The surface covered by the binder is a mostly helical face of an HPt domain-containing protein from a Chitinophagaceae bacterium. Aromatic and other nonpolar side chains spread across it, with an acidic loop at one edge. All structures and binding effects described here come from computation, and only experiments could confirm them.

Target sequence: MSYNFNPRIDRDFIISMYEEDYPYIAEVFSTTYNQLEPELQLLKQTYFKNDLEATRRLVHKLKPAYGFVGLKEIEALCQDFENRCQTATTTSDLSASFHALMPALEEGCDIIKQEIEKLTAYKP

Starting binder: MSKDDEEEEEADKLLNEFLDEAWEKLIEAAKKGEDVEEEISKAIEAALRFGFEIAPNYEQDLSHLKEIHEFLRALRAEIAEIKKELR

Co-folded model of the target and the binder:
């Protein structure tokens, strides 16, 4: 049986980068998840402390991590948020954008975690 | 060379030095007959973290991911040969 990625994950990108080396793909996803999970809590705290520049820097750091695991839509949301930071004066200017972004980032982490479990259980 | 080329070249050098050190440690352990699977996983995780830290841009991040993959393949092949010789 072939392996089936969550449909939110860009399979063609994953295969182009890592081929069908599912143990290596699992390592990339696991390392990415371990970096992302604590950073999401820090992002929330930073935003609600009204630290615009630190908030932008955290989103900038999170953005490529979602790219590594093929979650392109979430990566694009990070880029859009960063772009909006360029014209914002305070974090309150970003309220709508942040409240759309944060659930997407959390859902992305859940997708990665579930994929790690599937990858670890997969026996070709 | 441009400034971007110099940053990319330095990052490649740093990653290669990191991977060379990990290679020597893991091969030495395998030659002693040690089970190195957990240490391989730790080394790959550390290499991924280091590559993410030092890459000056996203294109270099992707290059590092491919390089670490090639390193792991070569490492596993060499360890398999060592295990054959020890049997």
């Amino acid at each position: 049986m072939s392996y089936n990625f969550n449909p939110r994950i860009d399979r063609d990108f994953i295969i182009s980068m890592y081929e069908e080396d599912y143990p290596y793909i699992a390592e990339v996803f696991s390392t990415t998840y371990n970096q992302l999970e604590p950073e999401l809590q820090l992002l929330k705290q930073t935003y609600f402390k009204n630290d615009l520049e630190a908030t932008r820097r955290l989103v900038h750091k999170l953005k490529p991590a979602y790219g590594f695991v093929g979650l392109k839509e979430i990566e694009a949301l990070c880029q859009d948020f960063e772009n909006r930071c360029q014209t914002a004066t305070t974090t309150s200017d970003l309220s709508a954008s942040f409240h759309a972004l944060m659930p997407a980032l959390e859902e992305g982490c859940d997708i990665i975690k579930q994929e790690i479990e599937k990858l670890t259980a997969y026996k070709p | 060379m441009s400034k971007d080329d110099e940053e990319e070249e330095e990052a490649d050098k740093l990653l290669n030095e990191f991977l060379d050190e990990a290679w020597e440690k893991l091969i030495e352990a395998a030659k002693k007959g040690e089970d190195v699977e957990e240490e391989i996983s730790k080394a790959i995780e550390a290499a991924l973290r280091f590559g993410f830290e030092i890459a000056p841009n996203y294109e270099q991040d992707l290059s590092h991911l491919k390089e670490i993959h090639e390193f792991l393949r070569a490492l596993r092949a060499e360890i398999a040969e060592i295990k054959k010789e020890l049997r």

The binder meets this face with its second and third helices. On the second, S41, I44, L48 and F52 run along target Y24, E27, V28, T31, Q35 and F68. On the third, Y58, D61, L62 and L65 gather around target F68, while H69 and R73 reach the loop carrying target E19 and D21. Each variant is made from the current lead, the best design so far, and compared with it. The starting binder is the first lead.

Should H69Y be adopted, the target is predicted to be held more weakly. The histidine sits against target Y18, D21 and Y24 and hydrogen-bonds to D21. The larger tyrosine may not fit there, but the variant cannot be placed reliably on the target, so its contacts are unknown.

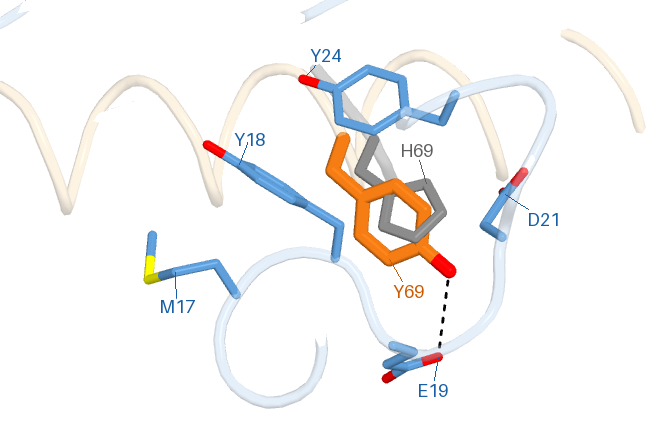
H69Y near target Y18, D21 and Y24, with the old side chain in gray, the new one in orange and target residues in blue. Each close-up shows one of several predicted models, with close polar atoms joined by dashes; the description keeps to bonds found in a majority of the models.

For H69V, the computed effect on binding is strongly unfavorable, and the binding arrangement is uncertain. Valine is short, has no polar group to offer target D21 and is less suited to a helix than many residues.

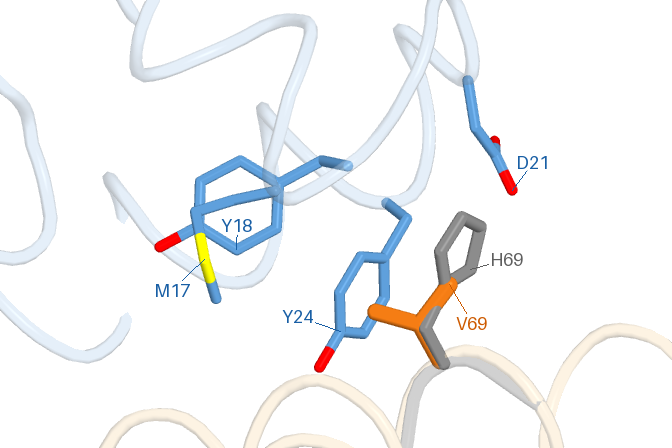
H69V laid onto the earlier design's pose, with target Y18, D21 and Y24.

With F52Y, predicted affinity is neither gained nor lost, so the lead stays. The ring keeps target F68 but exchanges Q35 for K61 as the binder shifts. Binder H69 and R73 gain contacts while D61 and L65 lose some, and these changes may offset each other.

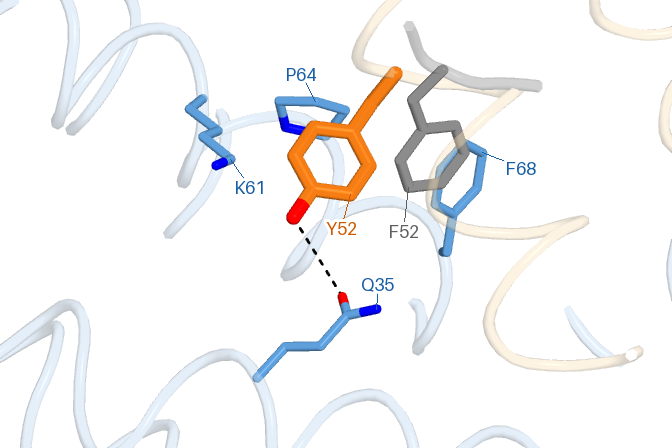
F52Y with target Q35, K61 and F68, the old binder laid onto the new pose.

If L48F is adopted, a weaker hold is expected. Leucine lies across target E27, V28 and T31, whereas phenylalanine misses E27. Although binder L65 gains target M17, binder I44, F52 and Y58 each lose a contact, suggesting that the bulky ring disturbs the surrounding fit.

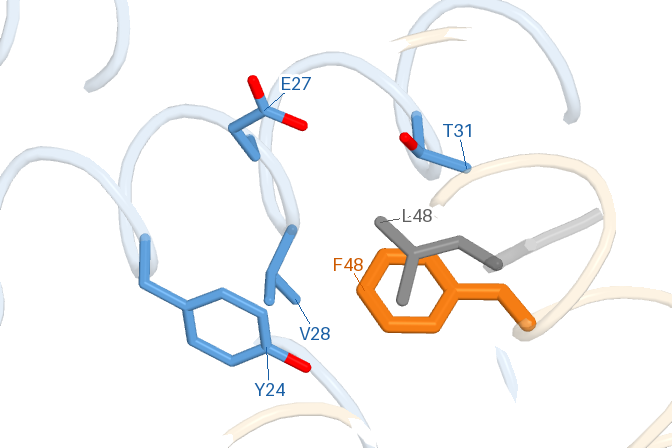
L48F beside target E27, V28 and T31.

The modelled effect of F52A is unfavorable for binding. Phenylalanine reaches target Q35 and F68, but alanine makes no lasting contact with the target. A lone methyl group seems too small to span the gap.

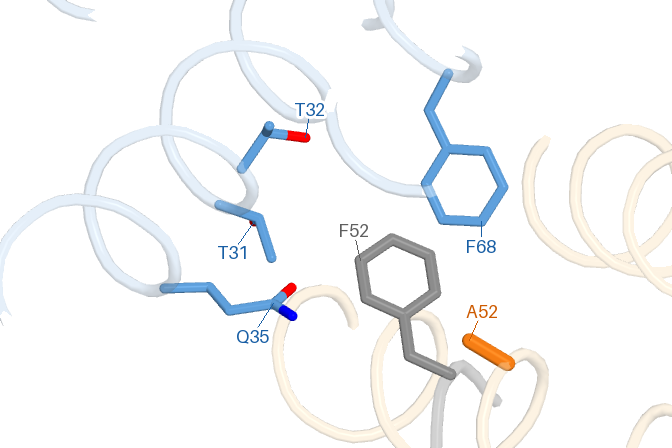
F52A facing target Q35 and F68.

As a result of H69L, much of the predicted affinity is lost. No dependable model of the complex emerges. Leucine suits a helix well, yet cannot replace histidine's hydrogen bond to target D21, so nonpolar bulk alone appears insufficient here.

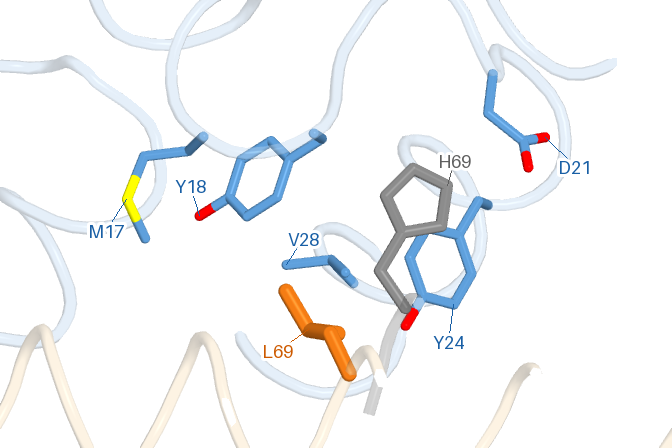
H69L among target Y18, D21 and Y24.

Should H69K be adopted, the binder is expected to grip less tightly. Lysine could in principle pair with target D21, but the variant's placement is unresolved. A flexible charged chain may be a poor substitute for a compact ring beside target Y18 and Y24.

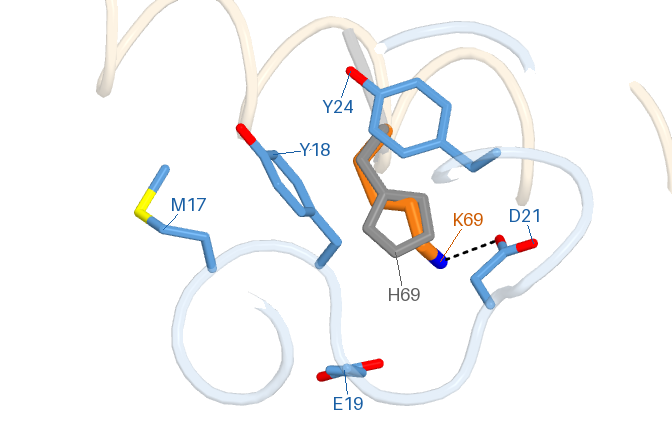
H69K near target Y18, E19, D21 and Y24.

Y58L is computed to be unfavorable for binding. Tyrosine rests against target P64 and F68. With leucine the complex is too uncertain to show what becomes of those contacts, so the cause remains open.

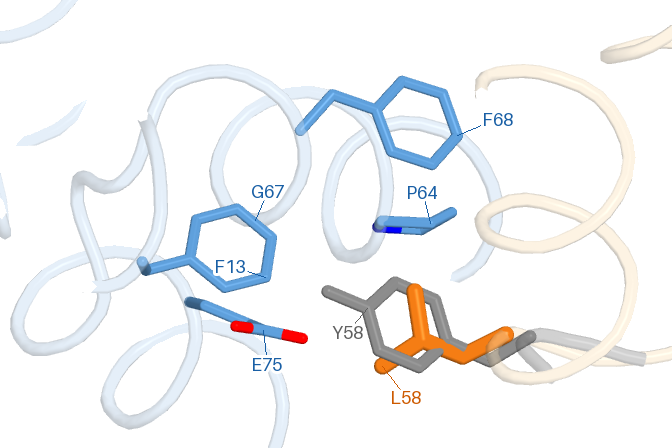
Y58L beside target P64 and F68.

With L72P, predicted affinity drops sharply, and the binder has no well-defined position. Leucine only grazes target Y24, so that contact is unlikely to explain the loss. Proline lacks the backbone NH used in helical hydrogen bonding and probably distorts the third helix.

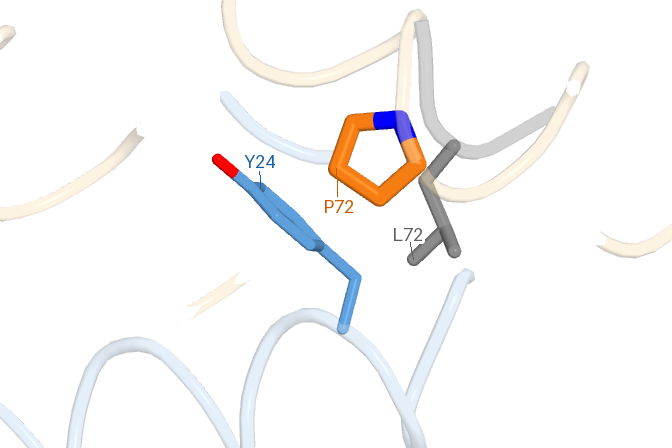
L72P laid onto the earlier design's pose, with target Y24.

Should F52L be adopted, the target is predicted to be held more tightly. Leucine gives up target Q35 but keeps F68, and binder L48 now also reaches target Y24. A smaller nonpolar side chain may let the second helix settle more closely. This variant becomes the current lead.

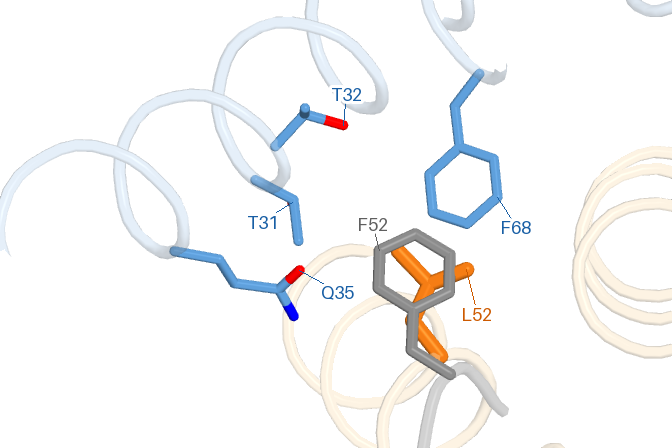
F52L with target Q35 and F68.

On this lead, the computed effect of H69V is strongly unfavorable. Histidine's contacts with target Y18, D21 and Y24 again give way to an uncertain complex. The change at binder position 52 does not appear to make the histidine dispensable.

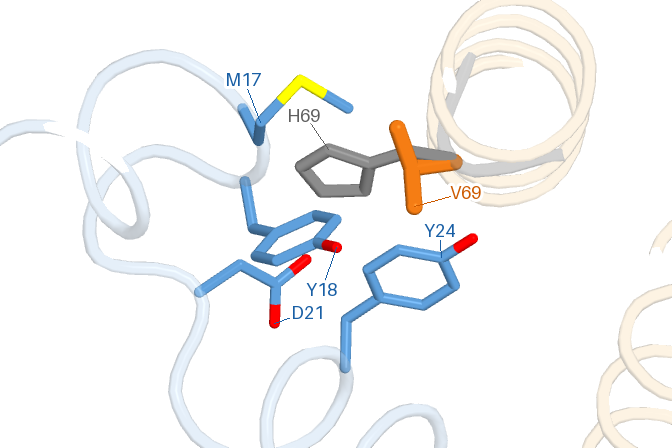
H69V laid onto the earlier design's pose, beside target Y18, D21 and Y24.

As a result of L52I, predicted affinity is gained, and isoleucine is carried forward. Both isomers touch target F68. Their different branching could alter the fit against that ring, but the contacts show no reason for the gain.

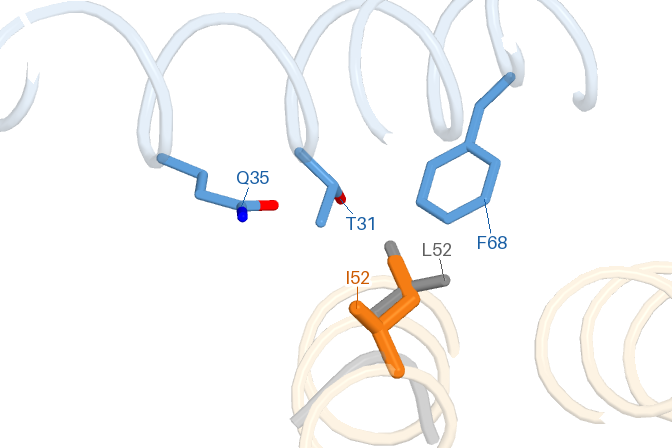
L52I next to target F68.

If L62E is adopted, a far weaker hold is expected. Leucine nestles against target M17 and F68, while glutamate only brushes these and F13. The mutation probably costs twice, removing close nonpolar contact and putting a charge where water has limited access.

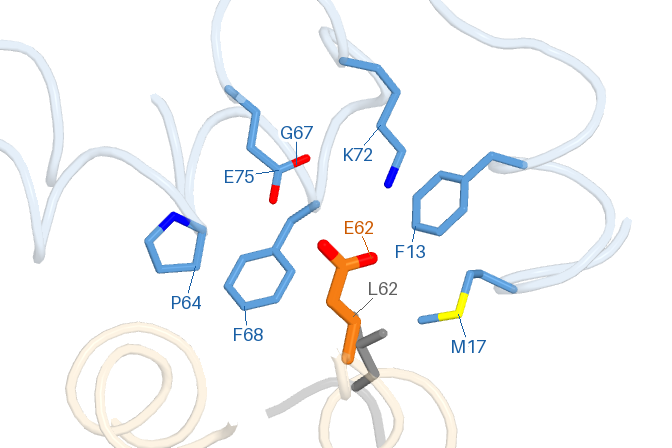
L62E facing target F13, M17 and F68.

The modelled effect of R73K is favorable for binding, and it joins the lead. Lysine preserves arginine's salt bridge to target E19. Binder H69 now also touches E19, although binder E70 comes close to that like charge. The shorter side chain may allow a snugger approach to the loop.

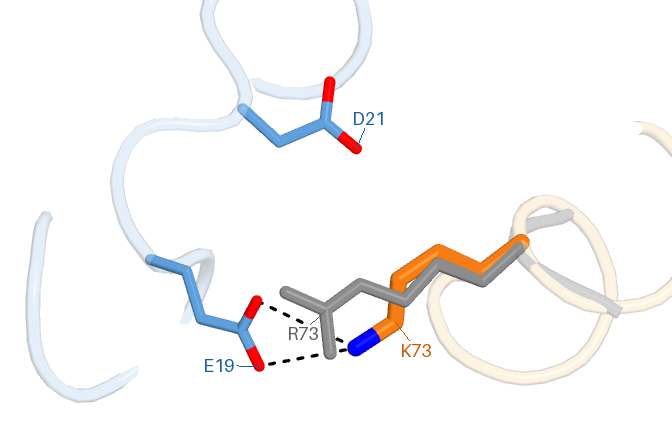
R73K beside target E19 and D21.

With Y58E, predicted affinity rises, making this variant the current lead. Glutamate keeps contact with target P64, loses F68 and lies near the similarly charged target E75. These contacts do not explain the improvement, though they show that the position can do without a ring.

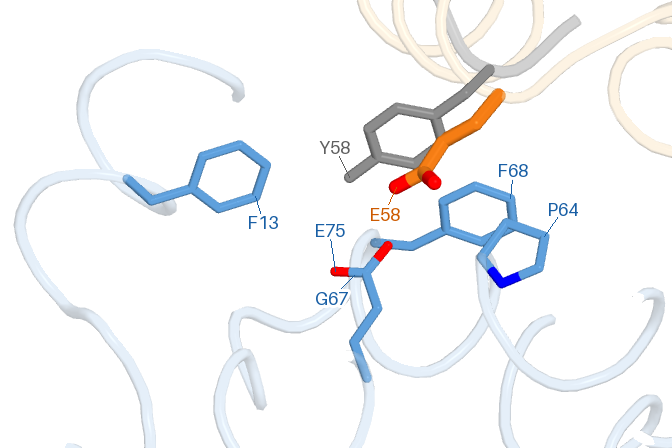
Y58E with target P64, F68 and E75.

Should D61Y be adopted, the target is predicted to be held much more weakly. Aspartate touches target F68, and tyrosine adds P64, but a backbone hydrogen bond between binder H69 and target Y24 disappears. The ring may push the third helix out of place, so extra local contact need not help.

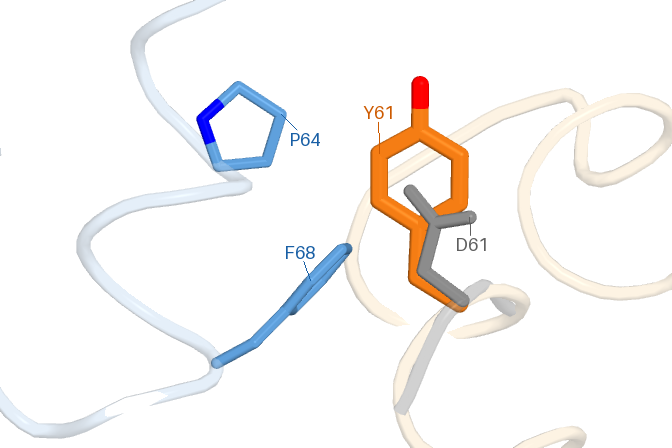
D61Y against target P64 and F68.

The reversal I52L is computed to be roughly neutral for binding, so isoleucine stays. Either residue contacts target F68. Since isoleucine comes out ahead only in the earlier comparison, its advantage may be modest or depend on the other mutations.

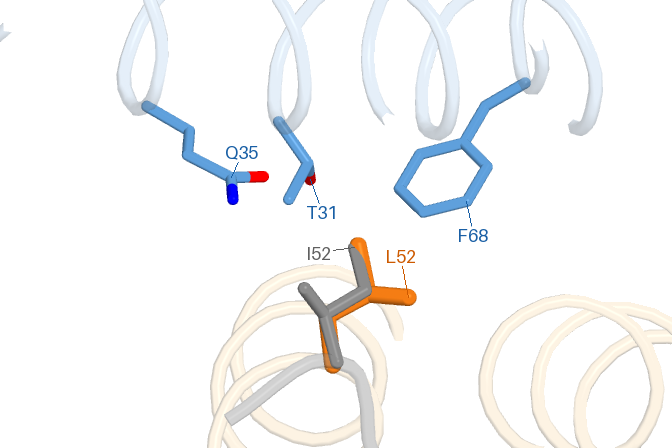
I52L next to target F68.

As a result of H69Y in the current lead, predicted affinity falls steeply. Tyrosine still touches target Y18, E19, D21 and Y24, but the hydrogen bond to D21 and the backbone hydrogen bond with Y24 are replaced by a bond to E19. Histidine's particular bonding geometry seems to matter more than simply filling the space.

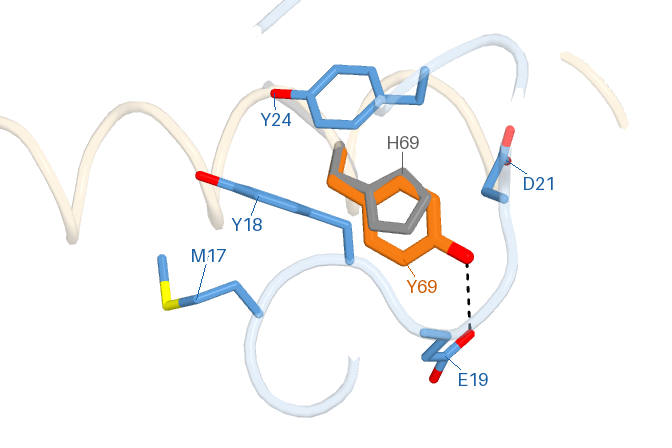
H69Y among target Y18, E19, D21 and Y24.

The best design overall carries F52I, Y58E and R73K. It is predicted to bind far better than the starting binder, and its interface is modelled with confidence.

Final binder: MSKDDEEEEEADKLLNEFLDEAWEKLIEAAKKGEDVEEEISKAIEAALRFGIEIAPNEEQDLSHLKEIHEFLKALRAEIAEIKKELR

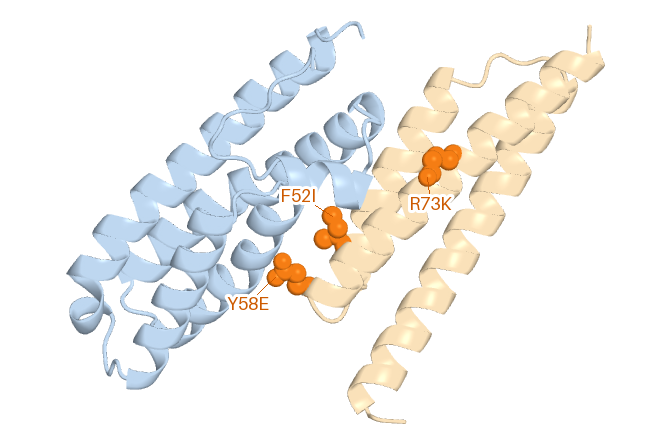
The whole final complex, with the target in pale blue, the binder in pale orange and side chains that differ from the start as orange spheres.

Against this target, the predictions favor medium-sized aliphatic side chains over the nonpolar patch. That means leucine at binder position 48 against target Y24, E27, V28 and T31, isoleucine or leucine at 52 against target F68, and leucine at 62 against target M17 and F68. Binder I44, L65, I68 and L72 add contact with the target's aromatic residues, and S41 hydrogen-bonds to target E27, though of these only L72 is tested.

At the acidic loop, the predictions favor histidine at binder position 69, bonded to target D21, over every replacement tried. They prefer lysine to arginine at 73 for the salt bridge to target E19, while binder R76 also pairs with target D21 in the final model. Glutamate is favored at binder position 58, without a clear structural reason.

The changes to avoid, according to the predictions, are replacing binder H69, adding a large ring at 48 or 61, shrinking 52 to alanine, using leucine at 58, placing an acidic side chain at 62 and putting proline into the third helix at 72.